The starting design was a nanobody directed at an ankyrin repeat domain-containing protein from Actinomycetes, and it sat against an acidic, helical face using CDR2 and CDR3.

Target: MTNTDIDRETLRELADEGNEVALERLADMADAAGDLGELSELLDEGCMHAGFLLTRRAVANGDLRELQQISDAGYDEAGSELNRLLEAPAGGHEGPGSDRLP

Starting nanobody: QVQLVETGGGLVQTGGSLRLSCKASGRTFSDYNMGWFRQAPGKERDFVAKISRSGRLTTYADSVKGRFTISRDNASNMVYLLMNNLKPEDTAVYYCAASETRYLLLVGPSYFDYWGQGTQVTVSS

Backbone model:
């Protein structure tokens, strides 16, 4: 049996009782399904792993507003990622290449 | 887009109860977090309550916590606000609102994309 065979309703019951590992497994299932709504609810429930998954997707999509919202919802790493992207040199290449200026 | 229509407002005495309803029409009601706001004369529109798209999570303004209950029925595209132990300071126009923003704790009016017309609630002393 793989983790994908675990009953989702059982995981939801365990998560409702405060089991953090159950929340993380629900987040992995939501991520595999592309269910951003479920991921965001899991973050709102306190699942930091859901915050990580949402942030990874927002960075990949260049979605700066989403990064701000994830940070405001309680996942501070999204705010760090947003600031890093806003501070990047024009073009977003490797780090600031001061030795590359003409 | 979604259209929202509130009903159930009216005049009620202090200590009384009232239930507001909001009928949503349009695309994919179950994709929106839903909220209630209120605006008293001369005041800003204030957050009252918000419910997640699944209905599992709710949050309330401190001034109404313990007295008001938000709920939703995704099968009928309805959002409700049950208001118990009403006080004169609850007098306001109440607005139903829908948010494309997925996060429950984001409760400022700027996070809400669609608004109803409002329904008047008046709590008499």
């Amino acid at each position: 049996m793989t983790n994908t065979d675990i009953d989702r309703e059982t995981l939801r019951e365990l998560a409702d009782e405060g089991n953090e590992v159950a929340l993380e497994r629900l987040a992995d299932m939501a991520d595999a399904a592309g269910d951003l709504g479920e991921l965001s609810e899991l973050l709102d429930e306190g699942c930091m792993h859901a915050g990580f998954l949402l942030t990874r997707r927002a960075v990949a999509n260049g979605d700066l507003r989403e990064l701000q919202q994830i940070s405001d919802a309680g996942y501070d790493e999204a705010g760090s990622e947003l600031n890093r992207l806003l501070e990047a040199p024009a073009g977003g290449h490797e780090g600031p290449g001061s030795d590359r200026l003409p | 887009q979604v259209q929202l229509v509130e009903t159930g407002g009216g005049l009620v005495q202090t200590g009384g109860s009232l239930r507001l309803s909001c009928k949503a029409s349009g695309r994919t009601f179950s994709d929106y977090n839903m909220g209630w706001f209120r605006q008293a004369p001369g005041k800003e529109r204030d957050f009252v309550a918000k419910i997640s798209r699944s209905g599992r999570l709710t949050t309330y303004a401190d001034s109404v916590k313990g007295r008001f209950t938000i709920s939703r029925d995704n099968a009928s595209n309805m959002v409700y606000l049950l208001m118990n132990n009403l006080k004169p300071e609850d007098t306001a126009v109440y607005y139903c609102a829908a948010s494309e923003t997925r996060y429950l704790l984001l409760v400022g009016p700027s996070y809400f994309d669609y608004w109803g017309q409002g329904t008047q609630v008046t709590v008499s002393s």

With each chain numbered sequentially, binder residues S52, S54, R56 and L57 in CDR2 gathered around the target's E41. In CDR3, R102 and Y103 reached the target's E66, L104 met its D44, and L106 and Y111 met its D72. Nothing was measured in the lab: every structure and effect was computed. Each mutant was built on, and compared with, the best binder so far, called the parent sequence.

R56G/L106F changed an arginine that formed salt bridges with target E38, E41 and E45, and a leucine resting on target Q69 and D72. With these mutations, binding was predicted to weaken sharply. No reliable placement emerged. Losing the charge pairs was a plausible cause, though the bulkier F106 could have contributed.

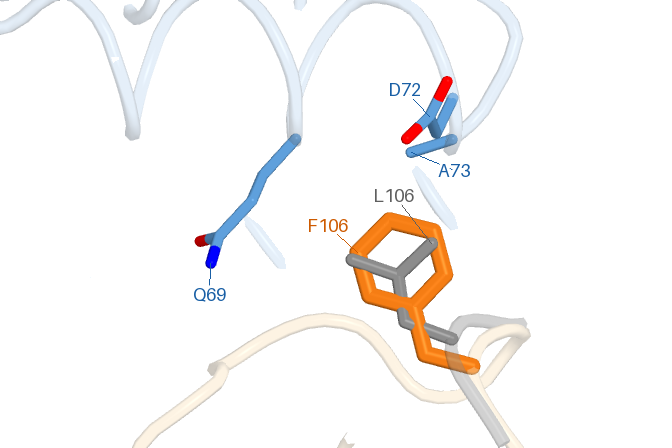
L106F near target Q69, D72 and A73, with the old side chain gray, the new one orange and target residues blue. Throughout, dashed lines are the polar contacts of just the one model drawn; the text follows the consensus of the predictions, so the two can differ.

S54Y/Y103N replaced a serine hydrogen-bonded to target E41 and a tyrosine that lay against target S40, L43, L54, Q69 and A73 while bonding to E66. Predicted affinity fell far below that of the parent sequence. The model could not settle on a pose. Asparagine was probably too small to fill the tyrosine's place, and Y54 may have crowded E41.

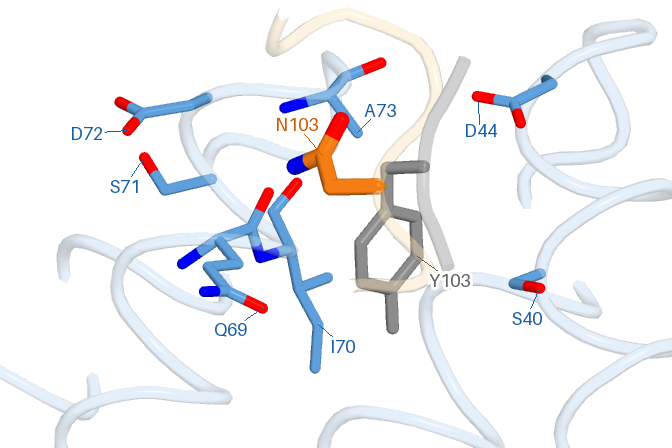
Y103N laid onto the earlier pose, near target S40, D44, Q69 and A73.

R53Q/L104I altered an arginine touching target G37 and a leucine that packed against target D44 and bonded to it through the backbone. Modelled affinity for the target improved. Q53 made a backbone hydrogen bond to E41, while I104 kept both D44 contacts. The extra bond or a stiffer, beta-branched residue at 104 may have helped. This mutant became the parent sequence.

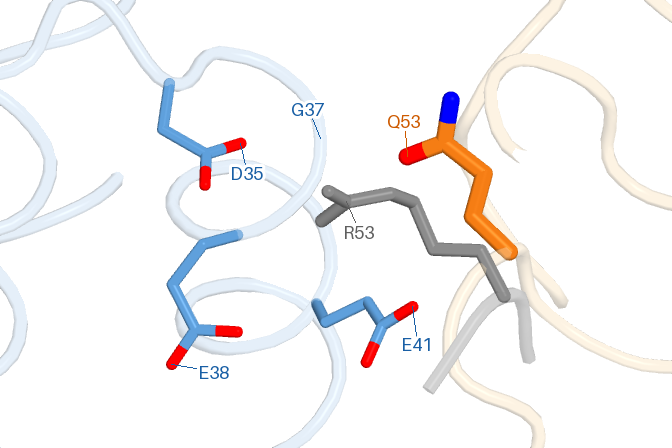
R53Q beside target G37, E38 and E41.

Y103D/S110P changed the tyrosine, which now also touched target I70, and a serine with no lasting target contact. Binding was expected to become much weaker. No dependable complex was found. Aspartate likely suited neither the hydrophobic patch nor the nearby E66, and proline may have distorted the loop.

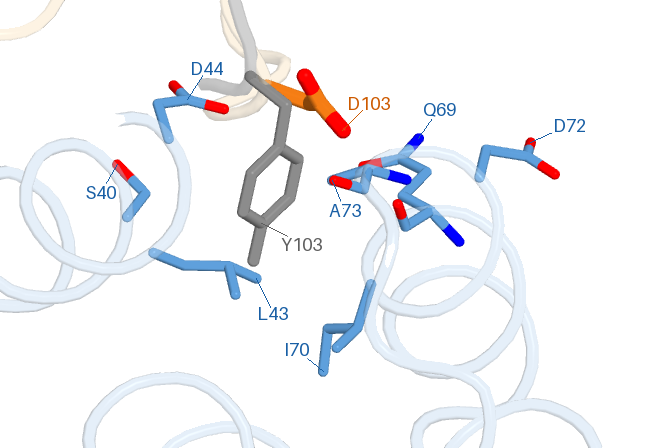
Y103D laid onto the earlier pose, near target L43, Q69, I70 and A73.

I104A shortened the side chain lying against target D44. Computed affinity dropped steeply relative to the parent sequence. The backbone bond survived, but the packing on D44 disappeared, as did that of binder R102 on target S40. This lone mutation suggested that bulk at 104 both covered D44 and supported the neighboring loop.

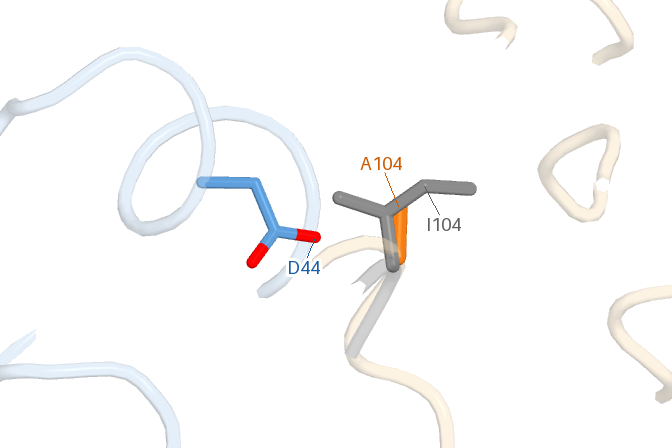
I104A beside target D44.

T101V/L105R replaced a threonine resting on target Q69 and a leucine without a steady partner. Predicted affinity rose. V101 still met Q69, and R105 packed against target A73 and hydrogen-bonded to its backbone. Arginine suits the exposed carbonyls at a helix end, which may explain the gain, although valine's share was not separable. Both mutations were carried forward.

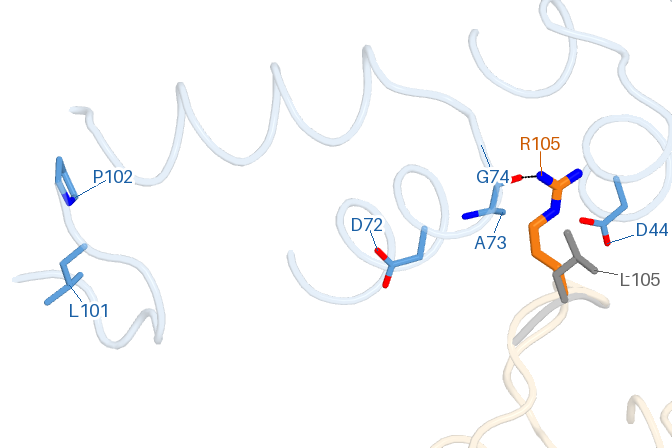
L105R near target D44, D72, A73 and G74.

R56G/R102V removed two arginines: R56 paired with target E38, E41 and E45, while R102 paired with target E66 and lay on L36 and S40. The mutations were predicted to weaken binding greatly. The nanobody had no convincing pose, probably because both loops had lost salt bridges to the acidic face.

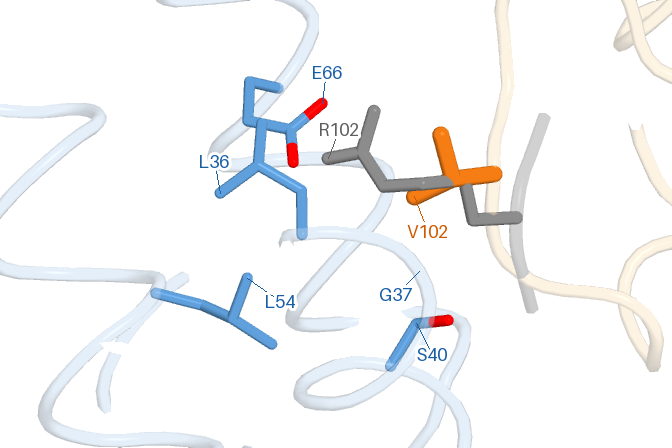
R102V near target L36, S40 and E66.

R56N/V101D changed the arginine bridging those three target glutamates and the valine on target Q69. Modelled affinity was far lower than for the parent sequence. N56 only grazed E41, while D101 stayed on Q69 and binder R105 gained a bond to the target's D44 backbone. Asparagine presumably lacked the necessary reach and charge, and aspartate added a negative charge near an acidic surface.

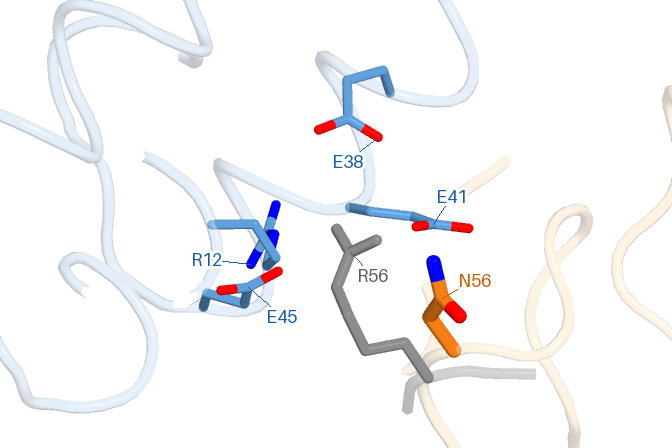
R56N near target R12, E38, E41 and E45.

V101G/R105L altered the valine on target Q69 and the arginine bonded to target A73. Expected affinity worsened markedly. G101 lost steady contact, and L105 merely brushed target D44. Leucine could not donate the side-chain hydrogen bond, and glycine may have loosened CDR3.

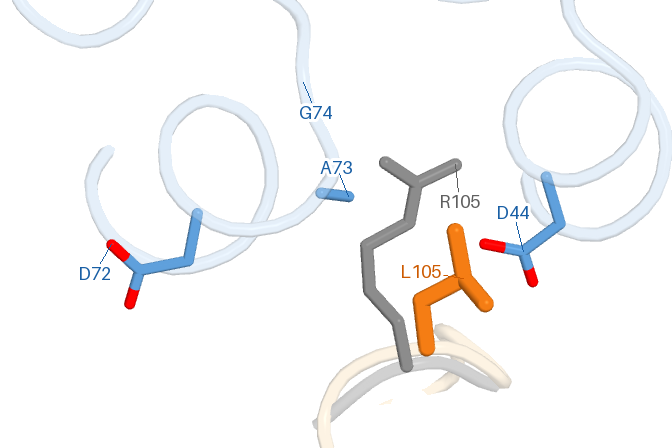
R105L near target D44, D72 and A73.

S54N/I104L replaced the serine bonded twice to target E41 and the isoleucine on target D44. Binding was predicted to weaken. N54 kept one bond but lost the backbone one, and L104 retained the D44 contacts. Elsewhere, binder L57 came off D44 and R105 stopped packing on target A73. Either mutation could have nudged the loops out of position.

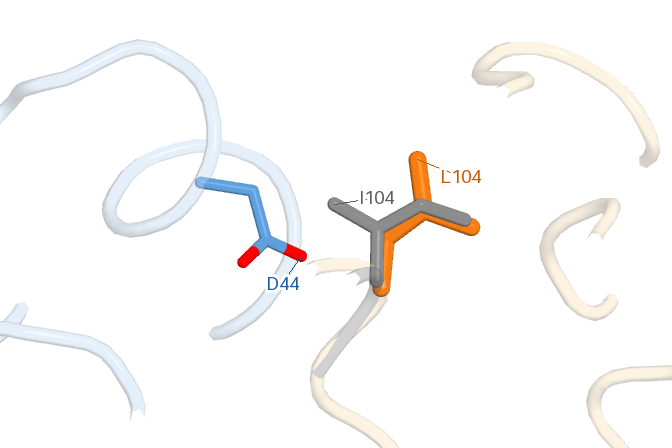
I104L beside target D44.

R102K/L106Y changed the arginine paired with target E66 and the leucine on target Q69 and D72. Computed affinity was lower than that of the parent sequence. K102 preserved the salt bridge and packing, and Y106 added a hydrogen bond to D72. However, binder V101 left Q69, Y103 left target L43, and R105 switched its backbone partner from A73 to D72. The new bond apparently did not offset the disturbed fit.

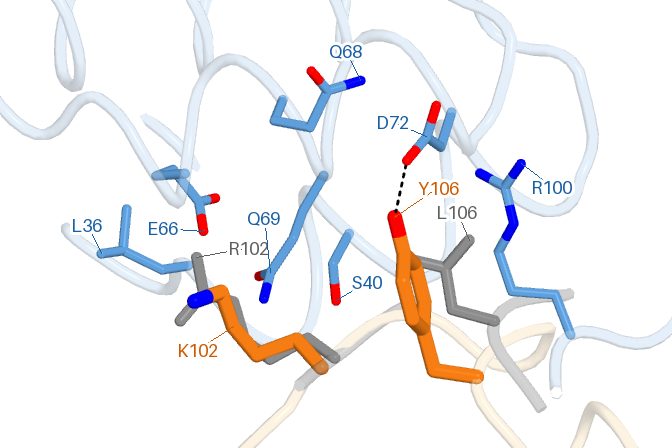
R102K/L106Y near target L36, S40, E66, Q69 and D72.

R105F exchanged the arginine that touched and bonded to target A73. Predicted affinity fell heavily. No trustworthy placement remained. Phenylalanine offered no charge or side-chain hydrogen bond, but neither had the leucine in earlier, well-placed designs, so the rigid ring may also have fitted poorly.

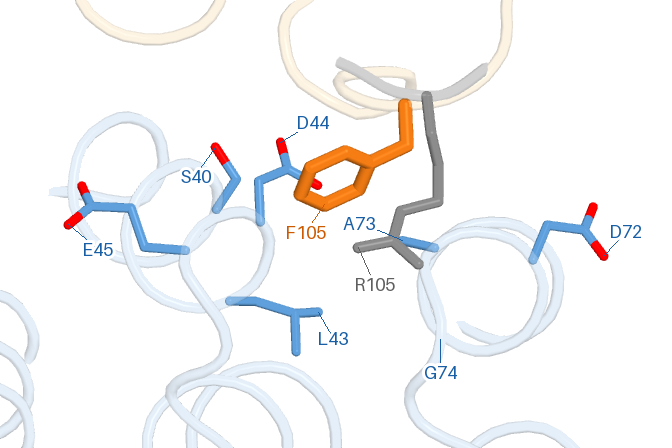
R105F laid onto the earlier pose, near target D44, D72 and A73.

V101F/I104S replaced the branched residues on target Q69 and D44. Binding was expected to be far weaker. F101 hardly reached Q69, and S104 kept the backbone bond but traded packing for another hydrogen bond to D44. As with alanine, lost bulk at 104 was a likely cost, though F101 may have shared the blame.

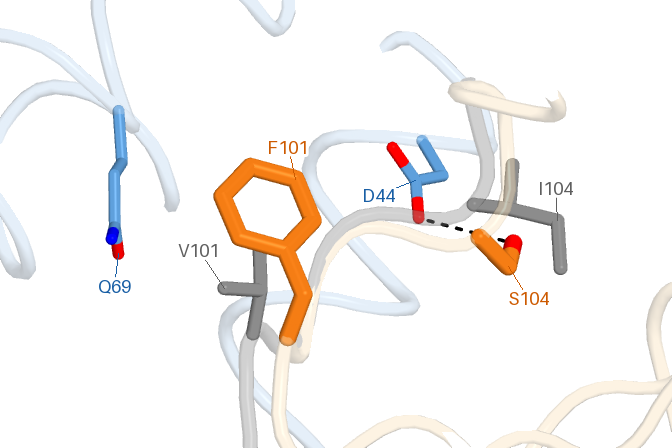
V101F/I104S beside target Q69 and D44.

S52D/S54A changed two serines that hydrogen-bonded to target E41. Modelled affinity sank well below that of the parent sequence. The pose became uncertain. D52 probably repelled the glutamate, while A54 had no hydroxyl to offer it.

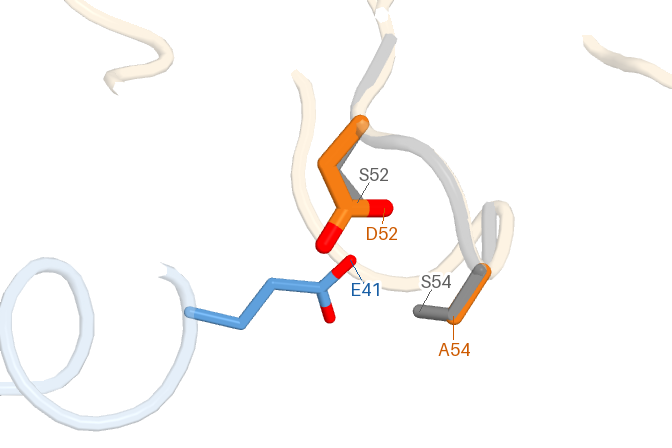
S52D/S54A laid onto the earlier pose, beside target E41.

L57R/Y103R replaced the leucine spanning target E41, D44 and E45 and the tyrosine lying among target L43, L54 and I70. Predicted affinity worsened greatly. The model gave no reliable arrangement. Even on this acidic target, added positive charge seemed unable to substitute for close packing.

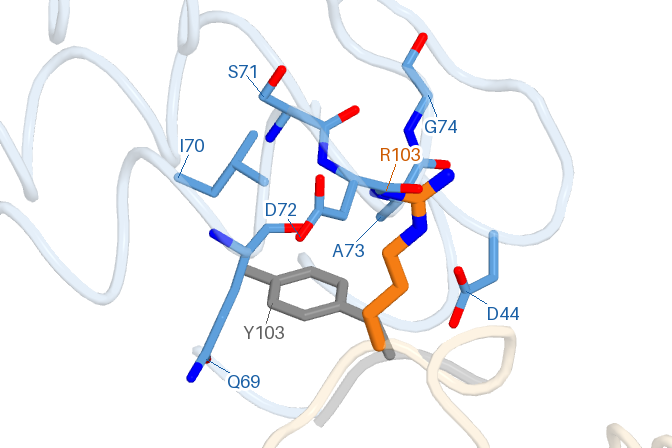
Y103R laid onto the earlier pose, near target D44, Q69, I70 and A73.

L106I reshaped the side chain resting on target Q69 and D72. With this mutation, binding was predicted to improve. I106 kept both contacts, and binder R102 gained a hydrogen bond to the target's L36 backbone. Beta-branching may have set CDR3 in a better position, though the local contacts did not reveal how. This became the parent sequence.

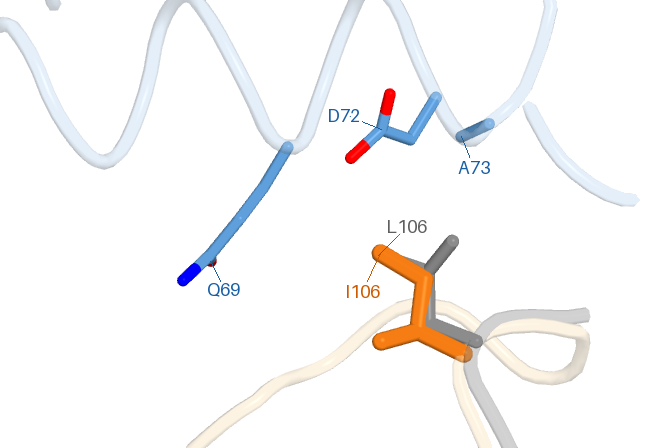
L106I near target Q69, D72 and A73.

L57S/I106R changed the leucine across target E41, D44 and E45 and the isoleucine on target Q69 and D72. Computed affinity was much diminished against the parent sequence. S57 only skimmed E45, and R106 formed a salt bridge with D72 but left Q69. Binder Q53 lost its bond to E41, and R102 lost those to target L36 and S40. One new charge pair apparently could not repay losses in both loops.

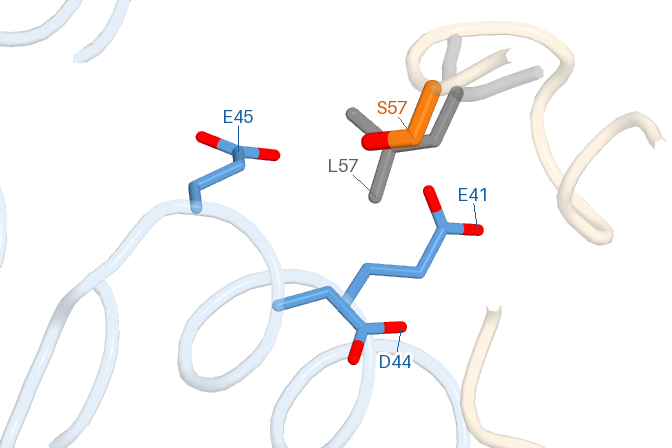
L57S near target E41, D44 and E45.

The best design overall was R53Q/T101V/L104I/L105R/L106I, with a confidently modelled interface and predicted binding far better than at the start.

Final nanobody: QVQLVETGGGLVQTGGSLRLSCKASGRTFSDYNMGWFRQAPGKERDFVAKISQSGRLTTYADSVKGRFTISRDNASNMVYLLMNNLKPEDTAVYYCAASEVRYIRIVGPSYFDYWGQGTQVTVSS

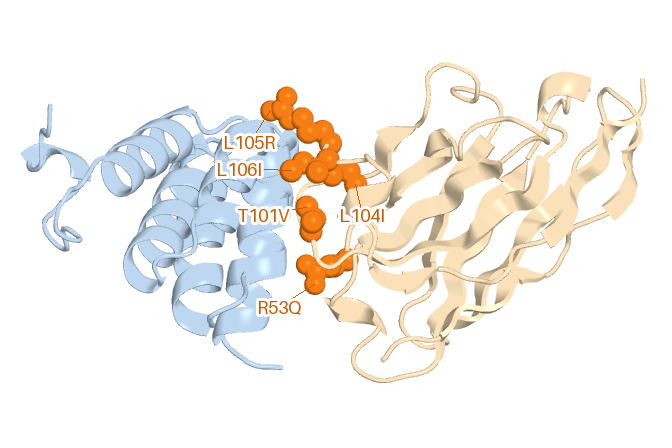
The final complex, with the target pale blue, the binder pale orange and side chains that differ from the start as orange spheres.

For this target, the predictions favored a CDR2 that surrounded its E41 with hydrogen-bond donors: serines at 52 and 54 and the backbone of Q53. R56 supplied a long positive side chain for target E38, E41 and E45, with L57 packed alongside. In CDR3, they favored R102 for target E66, Y103 for the patch around target L43 and L54, and R105 for the target's A73 backbone. Branched hydrophobic residues completed the fit, with V101 on target Q69, I104 on D44, and I106 on Q69 and D72.

The predictions argued against shrinking 104 and placing phenylalanine at 105, each tested alone. Paired mutations gave less direct warnings against removing R56, replacing L57 or Y103, adding acidic residues, and putting aromatics at 101 or 106. Extra hydrogen bonds or salt bridges were not expected to pay when they came at the cost of packing.